# Reading the interface of a minibinder for an EthD family reductase

The target was an EthD family reductase from a Gammaproteobacteria bacterium, possibly just one domain of it.

Target sequence: MLKVLVLVHRRPGLTHEEFTRGYRDEVGPAVAQNVPGVIRYAQNHHPQQRDGSDAPWDGVGELWLADLAAWQRVQEFAASPAGQAVVDLEAKYIDRSRMTILVCDEVVMKDDGAEMPRPPQPLPADSGGAGGTASGA

Starting binder: GAKLEIEVEADDDTIELKQKIKYEGEEINQTIIMPRNNELFIFMLQGFFLQYAKMLAGSNIEVKLEDLKVKFEIDEDGKVEIDVEKN

A model of the two together, with the target as the first chain:
Amino acid sequence: MLKVLVLVHRRPGLTHEEFTRGYRDEVGPAVAQNVPGVIRYAQNHHPQQRDGSDAPWDGVGELWLADLAAWQRVQEFAASPAGQAVVDLEAKYIDRSRMTILVCDEVVMKDDGAEMPRPPQPLPADSGGAGGTASGA
Amino acid sequence: GAKLEIEVEADDDTIELKQKIKYEGEEINQTIIMPRNNELFIFMLQGFFLQYAKMLAGSNIEVKLEDLKVKFEIDEDGKVEIDVEKN
Repeated sequence: MLKVLVLVHRRPGLTHEEFTRGYRDEVGPAVAQNVPGVIRYAQNHHPQQRDGSDAPWDGVGELWLADLAAWQRVQEFAASPAGQAVVDLEAKYIDRSRMTILVCDEVVMKDDGAEMPRPPQPLPADSGGAGGTASGA
Repeated sequence: GAKLEIEVEADDDTIELKQKIKYEGEEINQTIIMPRNNELFIFMLQGFFLQYAKMLAGSNIEVKLEDLKVKFEIDEDGKVEIDVEKN
């Protein structure tokens, strides 16, 4: 199991609200519905909803991948003509000149299952990308 | 033309890989922080070169990792020289 965190900033010229809506409602569903190899995908949105100040991040995507082979499928999808629409949508909202990718060894300390507070993710999952050419960031 | 820049810093536990592509006023700049693992490092470099090859080939052309021959050479000064071929 690979855990990948992708820290992103909004594209210059977007308000925080424009980024939040686009990242959540457009990029998120596109990644969740089209990108192969991703077991789980979640987005973390910056809690401050104000424009003007440069935050240390605007969004953090979380991806769970079974192994490197799964991540390779993500990268190849992103590089394919079929993946171009997703890549373009990510570029519309995400500043690709300011991305940080963390490859993690996840250690689960507690997992209460369905009764634990879970992210309110009833709607399309938020965007996040894998490193390298992998999109979804 | 396009310009590729790669910077690598590593300690006993961590690799930090900075990858930048500049092309026709567009910039992609990714900082990857990963465990000290050579297989993962090579995988991340291969993904980066796939992205680069895609930018050069255009959006209407399919490029796959198996279509690329990628060679890495590190000189005595620590600079990385890269040769990417498409077959």

The 87-residue minibinder laid its third strand alongside a target strand, with binder Asn29, Thr31 and Ile33 making backbone hydrogen bonds along the target's Arg96 to Val103 stretch. Its helix covered the neighboring surface, where binder Phe43 lay against target Leu68, Trp71, Gln72 and Gln75.

All structures and binding effects here were computed, not measured. Each mutant changed only the binder and was built on, and compared with, the best design so far, called the reference.

## 1. Leu40→Ile, Gln51→Arg, Ala53→Ser

The Leu40→Ile, Gln51→Arg and Ala53→Ser changes were predicted to help binding greatly. In the helix, Gln51 had only grazed the target, whereas the longer, positive Arg51 formed a salt bridge with target Glu90 and a hydrogen bond to Thr133. The pose shifted, and position 40 traded target Val103 for Leu68; position 53 made no lasting contact. The salt bridge was a plausible cause, though not isolated. This mutant became the reference.

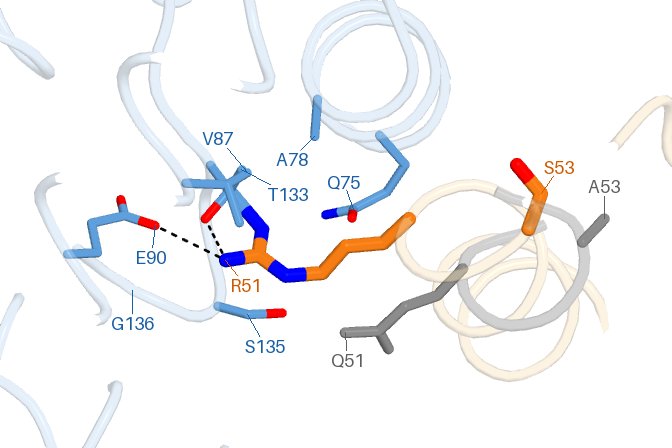
Gln51→Arg and Ala53→Ser with target Gln75, Glu90 and Thr133; old side chains are gray, new ones orange and target residues blue. Dashes in these pictures mark polar contacts in a single prediction; the text goes by what most predictions agree on, which may be fewer bonds.

## 2. Ile32→Met, Pro35→Glu

Here was the picture for Ile32→Met with Pro35→Glu: predicted binding stayed about the same. On the strand, Met32 preserved the hydrophobic contact with target Ile101, while Glu35 gave up most of proline's contact with Val103. The reference stood.

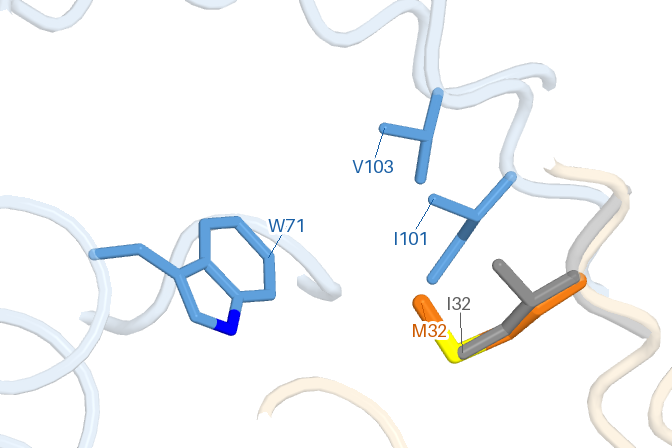
Ile32→Met with target Trp71, Ile101 and Val103.

## 3. Glu27→Asp, Leu50→Gln, Arg51→Met

Consider Glu27→Asp, Leu50→Gln and Arg51→Met. They hurt predicted binding and were dropped. Uncharged Met51 reached target Val87 but lost the Glu90 salt bridge, and polar Gln50 only brushed Gln75, where leucine had rested. These losses apparently outweighed Asp27's new backbone hydrogen bond to target Ser97.

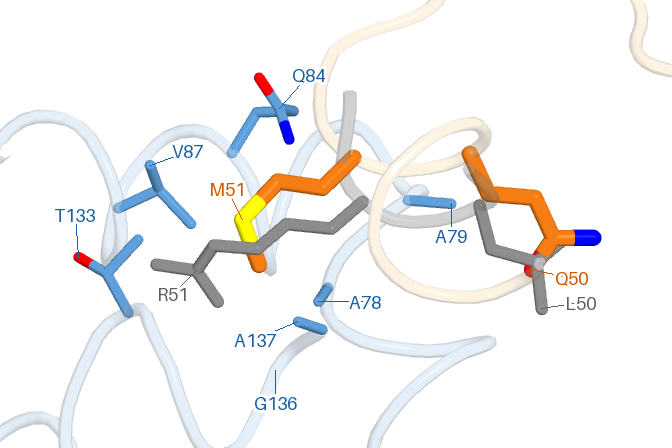
Arg51→Met and Leu50→Gln with target Ala78, Ala79 and Val87.

## 4. Arg51→Gln, Glu66→Asp

The Arg51→Gln and Glu66→Asp changes weakened predicted binding and were not kept. Gln51 hydrogen-bonded to target Gln84, Thr133 and Ser135 but could not pair charges with Glu90. Loop position 66 made no stable contact either way, so losing arginine was the likelier cause.

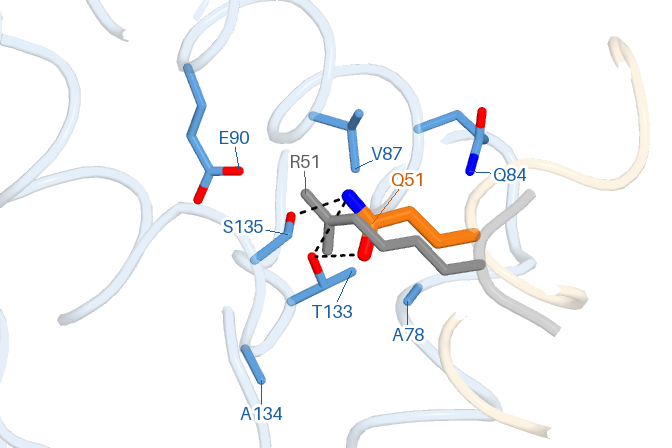
Arg51→Gln with target Gln84, Glu90, Thr133 and Ser135.

## 5. Gln30→Leu, Ile40→Trp, Arg51→Gln

The story for Gln30→Leu, Ile40→Trp and Arg51→Gln was much weaker predicted binding. The Glu90 salt bridge disappeared again. Leu30 added target Met99, and bulky Trp40 spread from target Leu68 onto Leu2 and Val103, but binder Met44 and Leu50 lost contacts. Tryptophan may have crowded the interface. The reference stood.

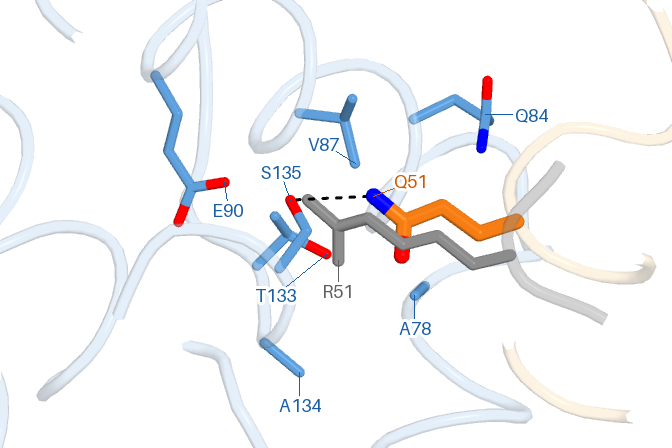
Arg51→Gln with target Gln84, Glu90 and Ser135.

## 6. Pro35→Arg, Glu39→Asp, Met55→Glu

Take Pro35→Arg, Glu39→Asp and Met55→Glu. They hurt predicted binding and were discarded. Arg35 exchanged contact with target Val103 for a salt bridge to Asp105, the shorter Asp39 scarcely reached Leu68, and Glu55 lost a faint contact with Arg96. The new charge pair apparently did not repay the lost packing.

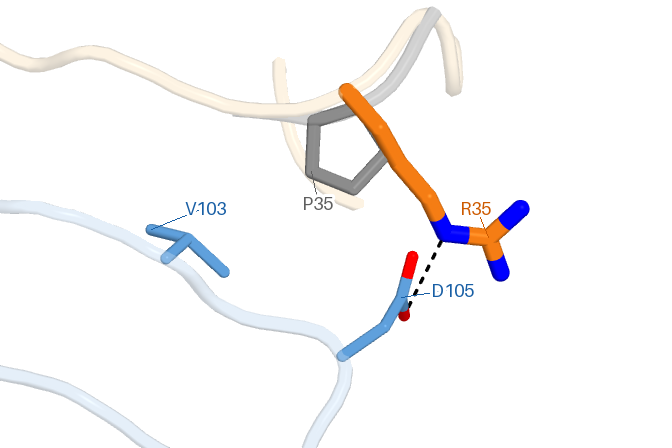
Pro35→Arg with target Val103 and Asp105.

## 7. Gly1→Ser, Leu50→Ile

The Gly1→Ser and Leu50→Ile changes were predicted to help binding. Leu50 had rested on target Gln75; isoleucine, which branches closer to the backbone, lay against both Gln75 and Glu76. Position 1 made no lasting contact, so this broader packing was the likelier explanation. This mutant became the reference, with its Arg51 bridging to target Glu90, hydrogen-bonding to Gln75 and touching Ala78.

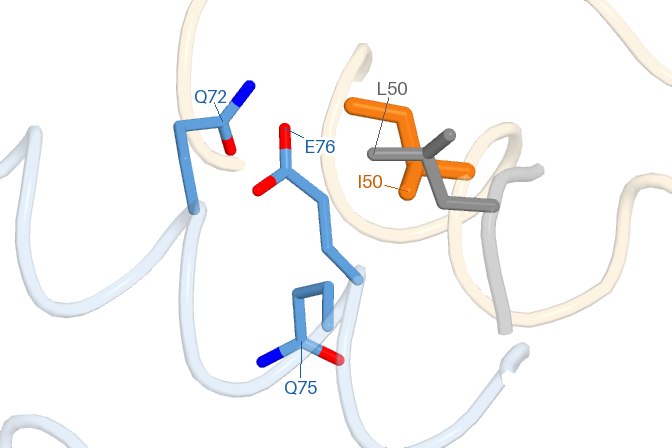
Leu50→Ile with target Gln72, Gln75 and Glu76.

## 8. Met34→Trp, Gln46→Ser, Gly47→Leu

Here was the result for Met34→Trp, Gln46→Ser and Gly47→Leu: predicted binding fell sharply. Glycine had only skimmed the target helix, whereas Leu47 pressed against its Trp71, Gln72 and Gln75. Trp34 lost most of methionine's contact with target Val103, Ser46 fell out of reach, and binder Pro35, Glu39 and Met44 lost contacts. Added bulk may have wedged the surfaces apart. The reference stood.

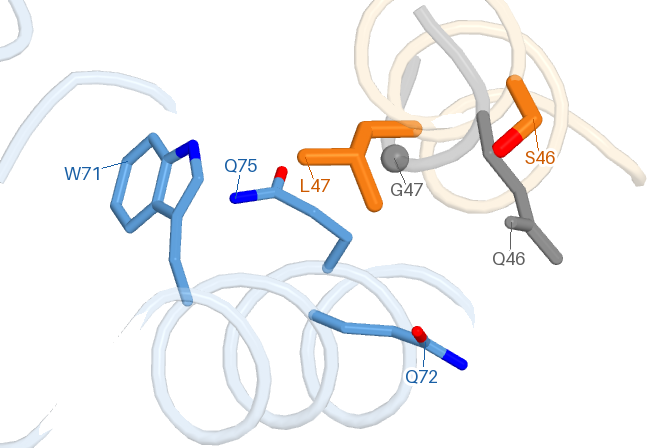
Gly47→Leu and Gln46→Ser with target Trp71, Gln72 and Gln75.

## 9. Ile28→Thr, Arg51→Leu

Consider Ile28→Thr with Arg51→Leu. The pair hurt predicted binding greatly and was dropped. Leu51 still touched target Ala78 but had no polar group for Gln75 or Glu90. On the strand, the smaller Thr28 only grazed target Arg96, against which isoleucine had packed. Either loss could have contributed.

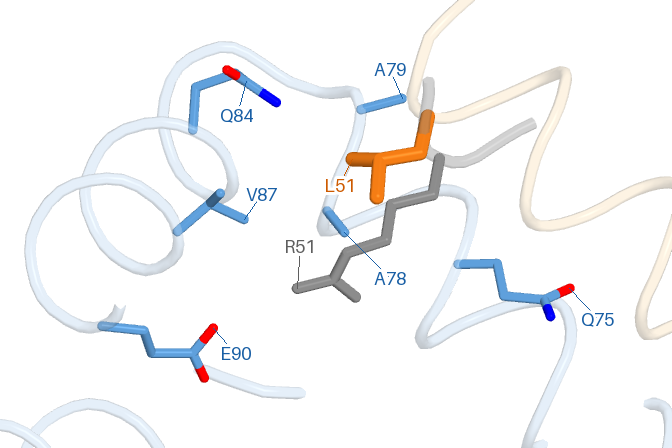
Arg51→Leu with target Gln75, Ala78 and Glu90.

## 10. Gly47→Asn, Arg51→Gln, Tyr52→Ala

The Gly47→Asn, Arg51→Gln and Tyr52→Ala changes greatly weakened predicted binding. The pose shifted, leaving Gln51 and Ala52 without stable contacts and Asn47 just brushing target Gln75. Binder Glu26 also lost its salt bridge to target Arg96, so the disruption spread from helix to strand. The reference stood.

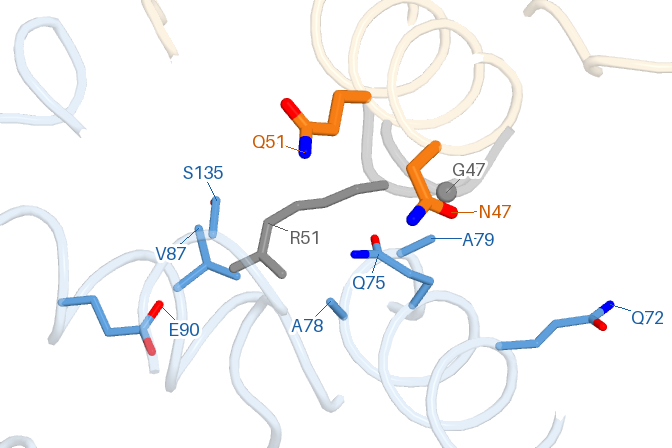
Arg51→Gln and Gly47→Asn with target Gln72, Gln75 and Glu90.

## 11. Ile28→Pro, Asn29→Asp, Gly47→Asn

The story for Ile28→Pro, Asn29→Asp and Gly47→Asn was far weaker predicted binding. The mutant could not be placed reliably on the target and was discarded. Proline lacks a backbone NH and fits strands poorly, so it may have disturbed the neighboring hydrogen bonds from position 29 to target Arg96 and Met99.

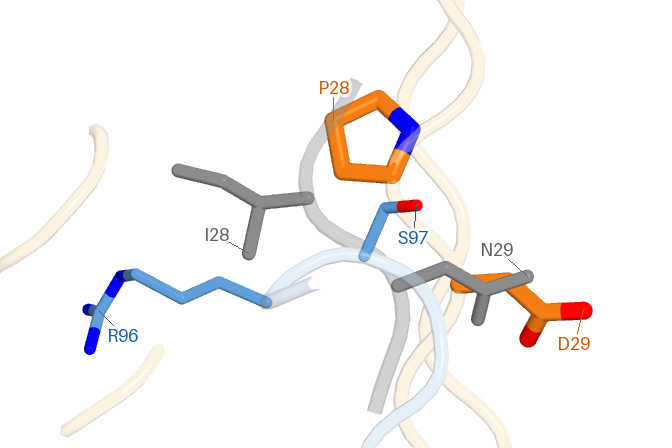
Asn29→Asp and Ile28→Pro with target Arg96 and Ser97.

## 12. Glu27→Arg, Glu39→Phe, Gly47→Pro

Take Glu27→Arg, Glu39→Phe and Gly47→Pro. They hurt predicted binding greatly. Arg27 loosened the contact with target Ser97, and both position 39 and binder Phe43 lost target Leu68. Pro47 touched target Gln75, but proline within a helix tends to kink it, which might explain the losses along the helix. The reference stood.

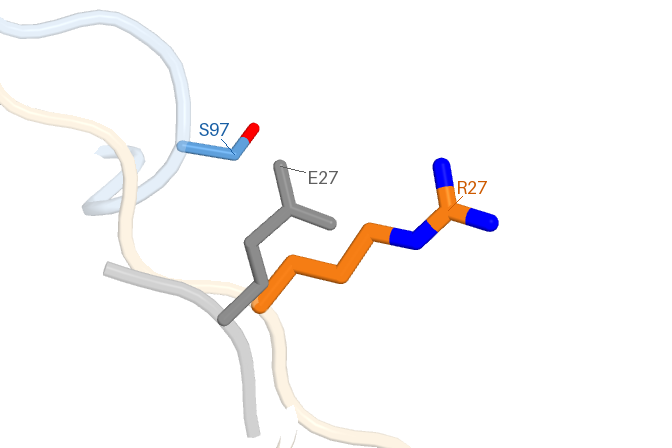
Glu27→Arg with target Ser97.

## 13. Lys3→Glu, Pro35→His, Phe43→Gly

The Lys3→Glu, Pro35→His and Phe43→Gly changes were roughly neutral for predicted binding. Position 43 lost its ring's packing against target Leu68 and Gln72, but Gly43 and Gly47 made backbone hydrogen bonds to Gln72, perhaps compensating. His35 left target Val103, which binder Ile40 picked up, and position 3 stayed out of contact. None was carried forward.

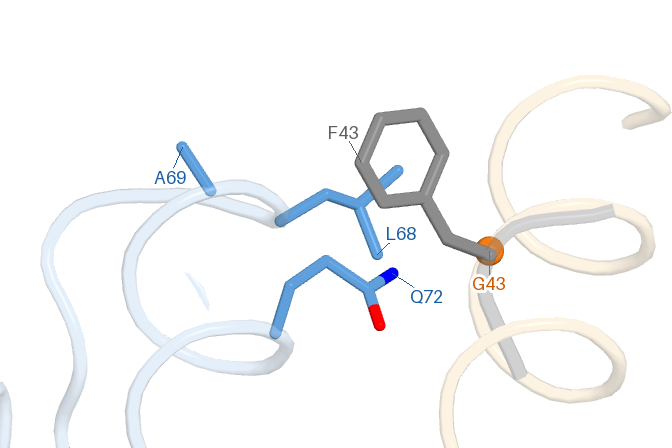
Phe43→Gly with target Leu68, Ala69 and Gln72.

## 14. Glu26→Lys, Ile28→Glu, Gly47→Glu

Here was the picture for Glu26→Lys, Ile28→Glu and Gly47→Glu: predicted binding was much worse. Reversing the charge at position 26 removed its salt bridge to target Arg96, although Glu28 supplied another. The pose shifted, with Glu47 against target Gln75 and binder Ile50 off Gln75 and Glu76. Binder Arg51 ended up near target Arg96, where the positive charges probably repelled. The reference stood.

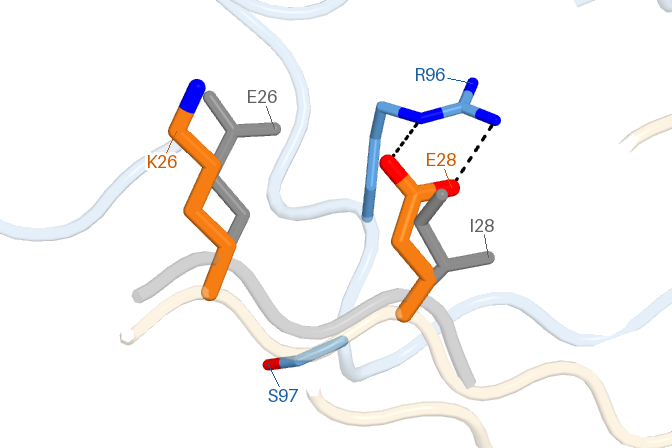
Ile28→Glu and Glu26→Lys with target Arg96 and Ser97.

## 15. Ile32→Val, Gln46→Leu

Consider Ile32→Val with Gln46→Leu. They left predicted binding essentially unchanged. Valine, also hydrophobic and well suited to strands, still met target Ile101, while Leu46 only skimmed Gln72, as glutamine had. Neither was kept.

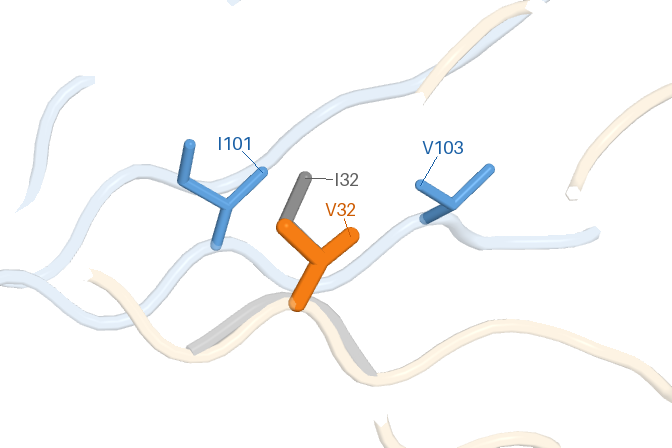
Ile32→Val with target Ile101 and Val103.

## 16. Pro35→Val, Arg51→Ile

The Pro35→Val and Arg51→Ile changes hurt predicted binding. Ile51 found target Gln84, Val87, Thr133 and Ala134 but gave up arginine's bonds to Glu90 and Gln75. Val35 loosened contact with target Val103, yet similar losses had been tolerated before, pointing toward position 51. The reference stood.

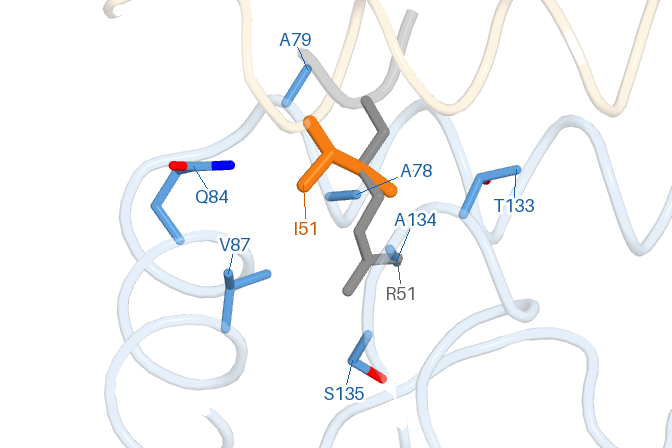
Arg51→Ile with target Gln84, Val87, Thr133 and Ala134.

## 17. Glu27→Ala, Ile32→Met, Ser53→Gly

The story for Glu27→Ala, Ile32→Met and Ser53→Gly was little change in predicted binding. Met32 again preserved contact with target Ile101. Ala27 only brushed target Ser97 and Gly53 lost a faint touch on Ala79, suggesting that the original side chains contributed little. These mutations were not kept.

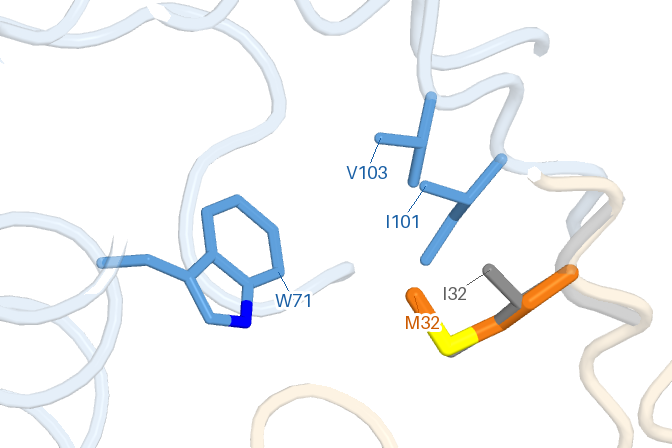
Ile32→Met with target Trp71, Ile101 and Val103.

## The final design and the target's preferences

Mutant 7 was the best design, carrying Gly1→Ser, Leu40→Ile, Leu50→Ile, Gln51→Arg and Ala53→Ser. It was predicted to bind far better than the start, with a confidently modelled interface.

Final binder: SAKLEIEVEADDDTIELKQKIKYEGEEINQTIIMPRNNEIFIFMLQGFFIRYSKMLAGSNIEVKLEDLKVKFEIDEDGKVEIDVEKN

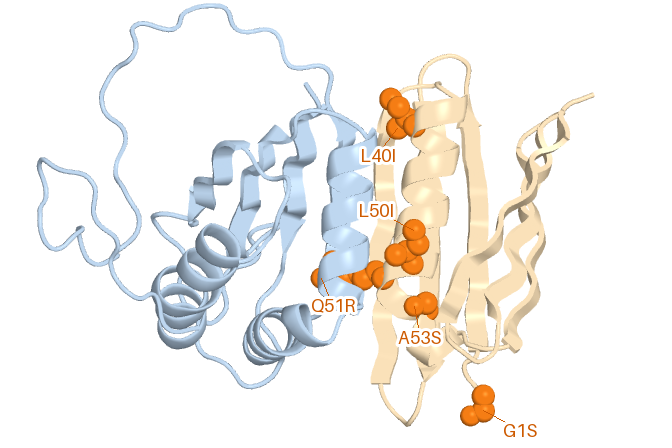
The final complex, with the target pale blue, the binder pale orange and side chains differing from the start as orange spheres.

Because mutations came in groups, the lessons for individual positions remained inferences. Along the strand, the predictions favored intact backbone pairing through binder positions 29, 31 and 33, with Glu26 and Ile28 meeting target Arg96. Position 32 accepted isoleucine, methionine or valine against target Ile101.

On the helix, they favored Arg51, long and positive enough to pair with target Glu90; every mutant replacing it fared worse. They also favored moderately sized hydrophobic side chains: Ile40 against target Leu68, Met44 against Trp71 and Val103, and Ile50 against Gln75 and Glu76. Phe43 appeared replaceable in the one combination tried.

The predictions argued against replacing Gly47 or Ile28, since every such mutant fared far worse, and more tentatively against tryptophan at 34 or 40, changes to Glu39, and new prolines within the strand or helix.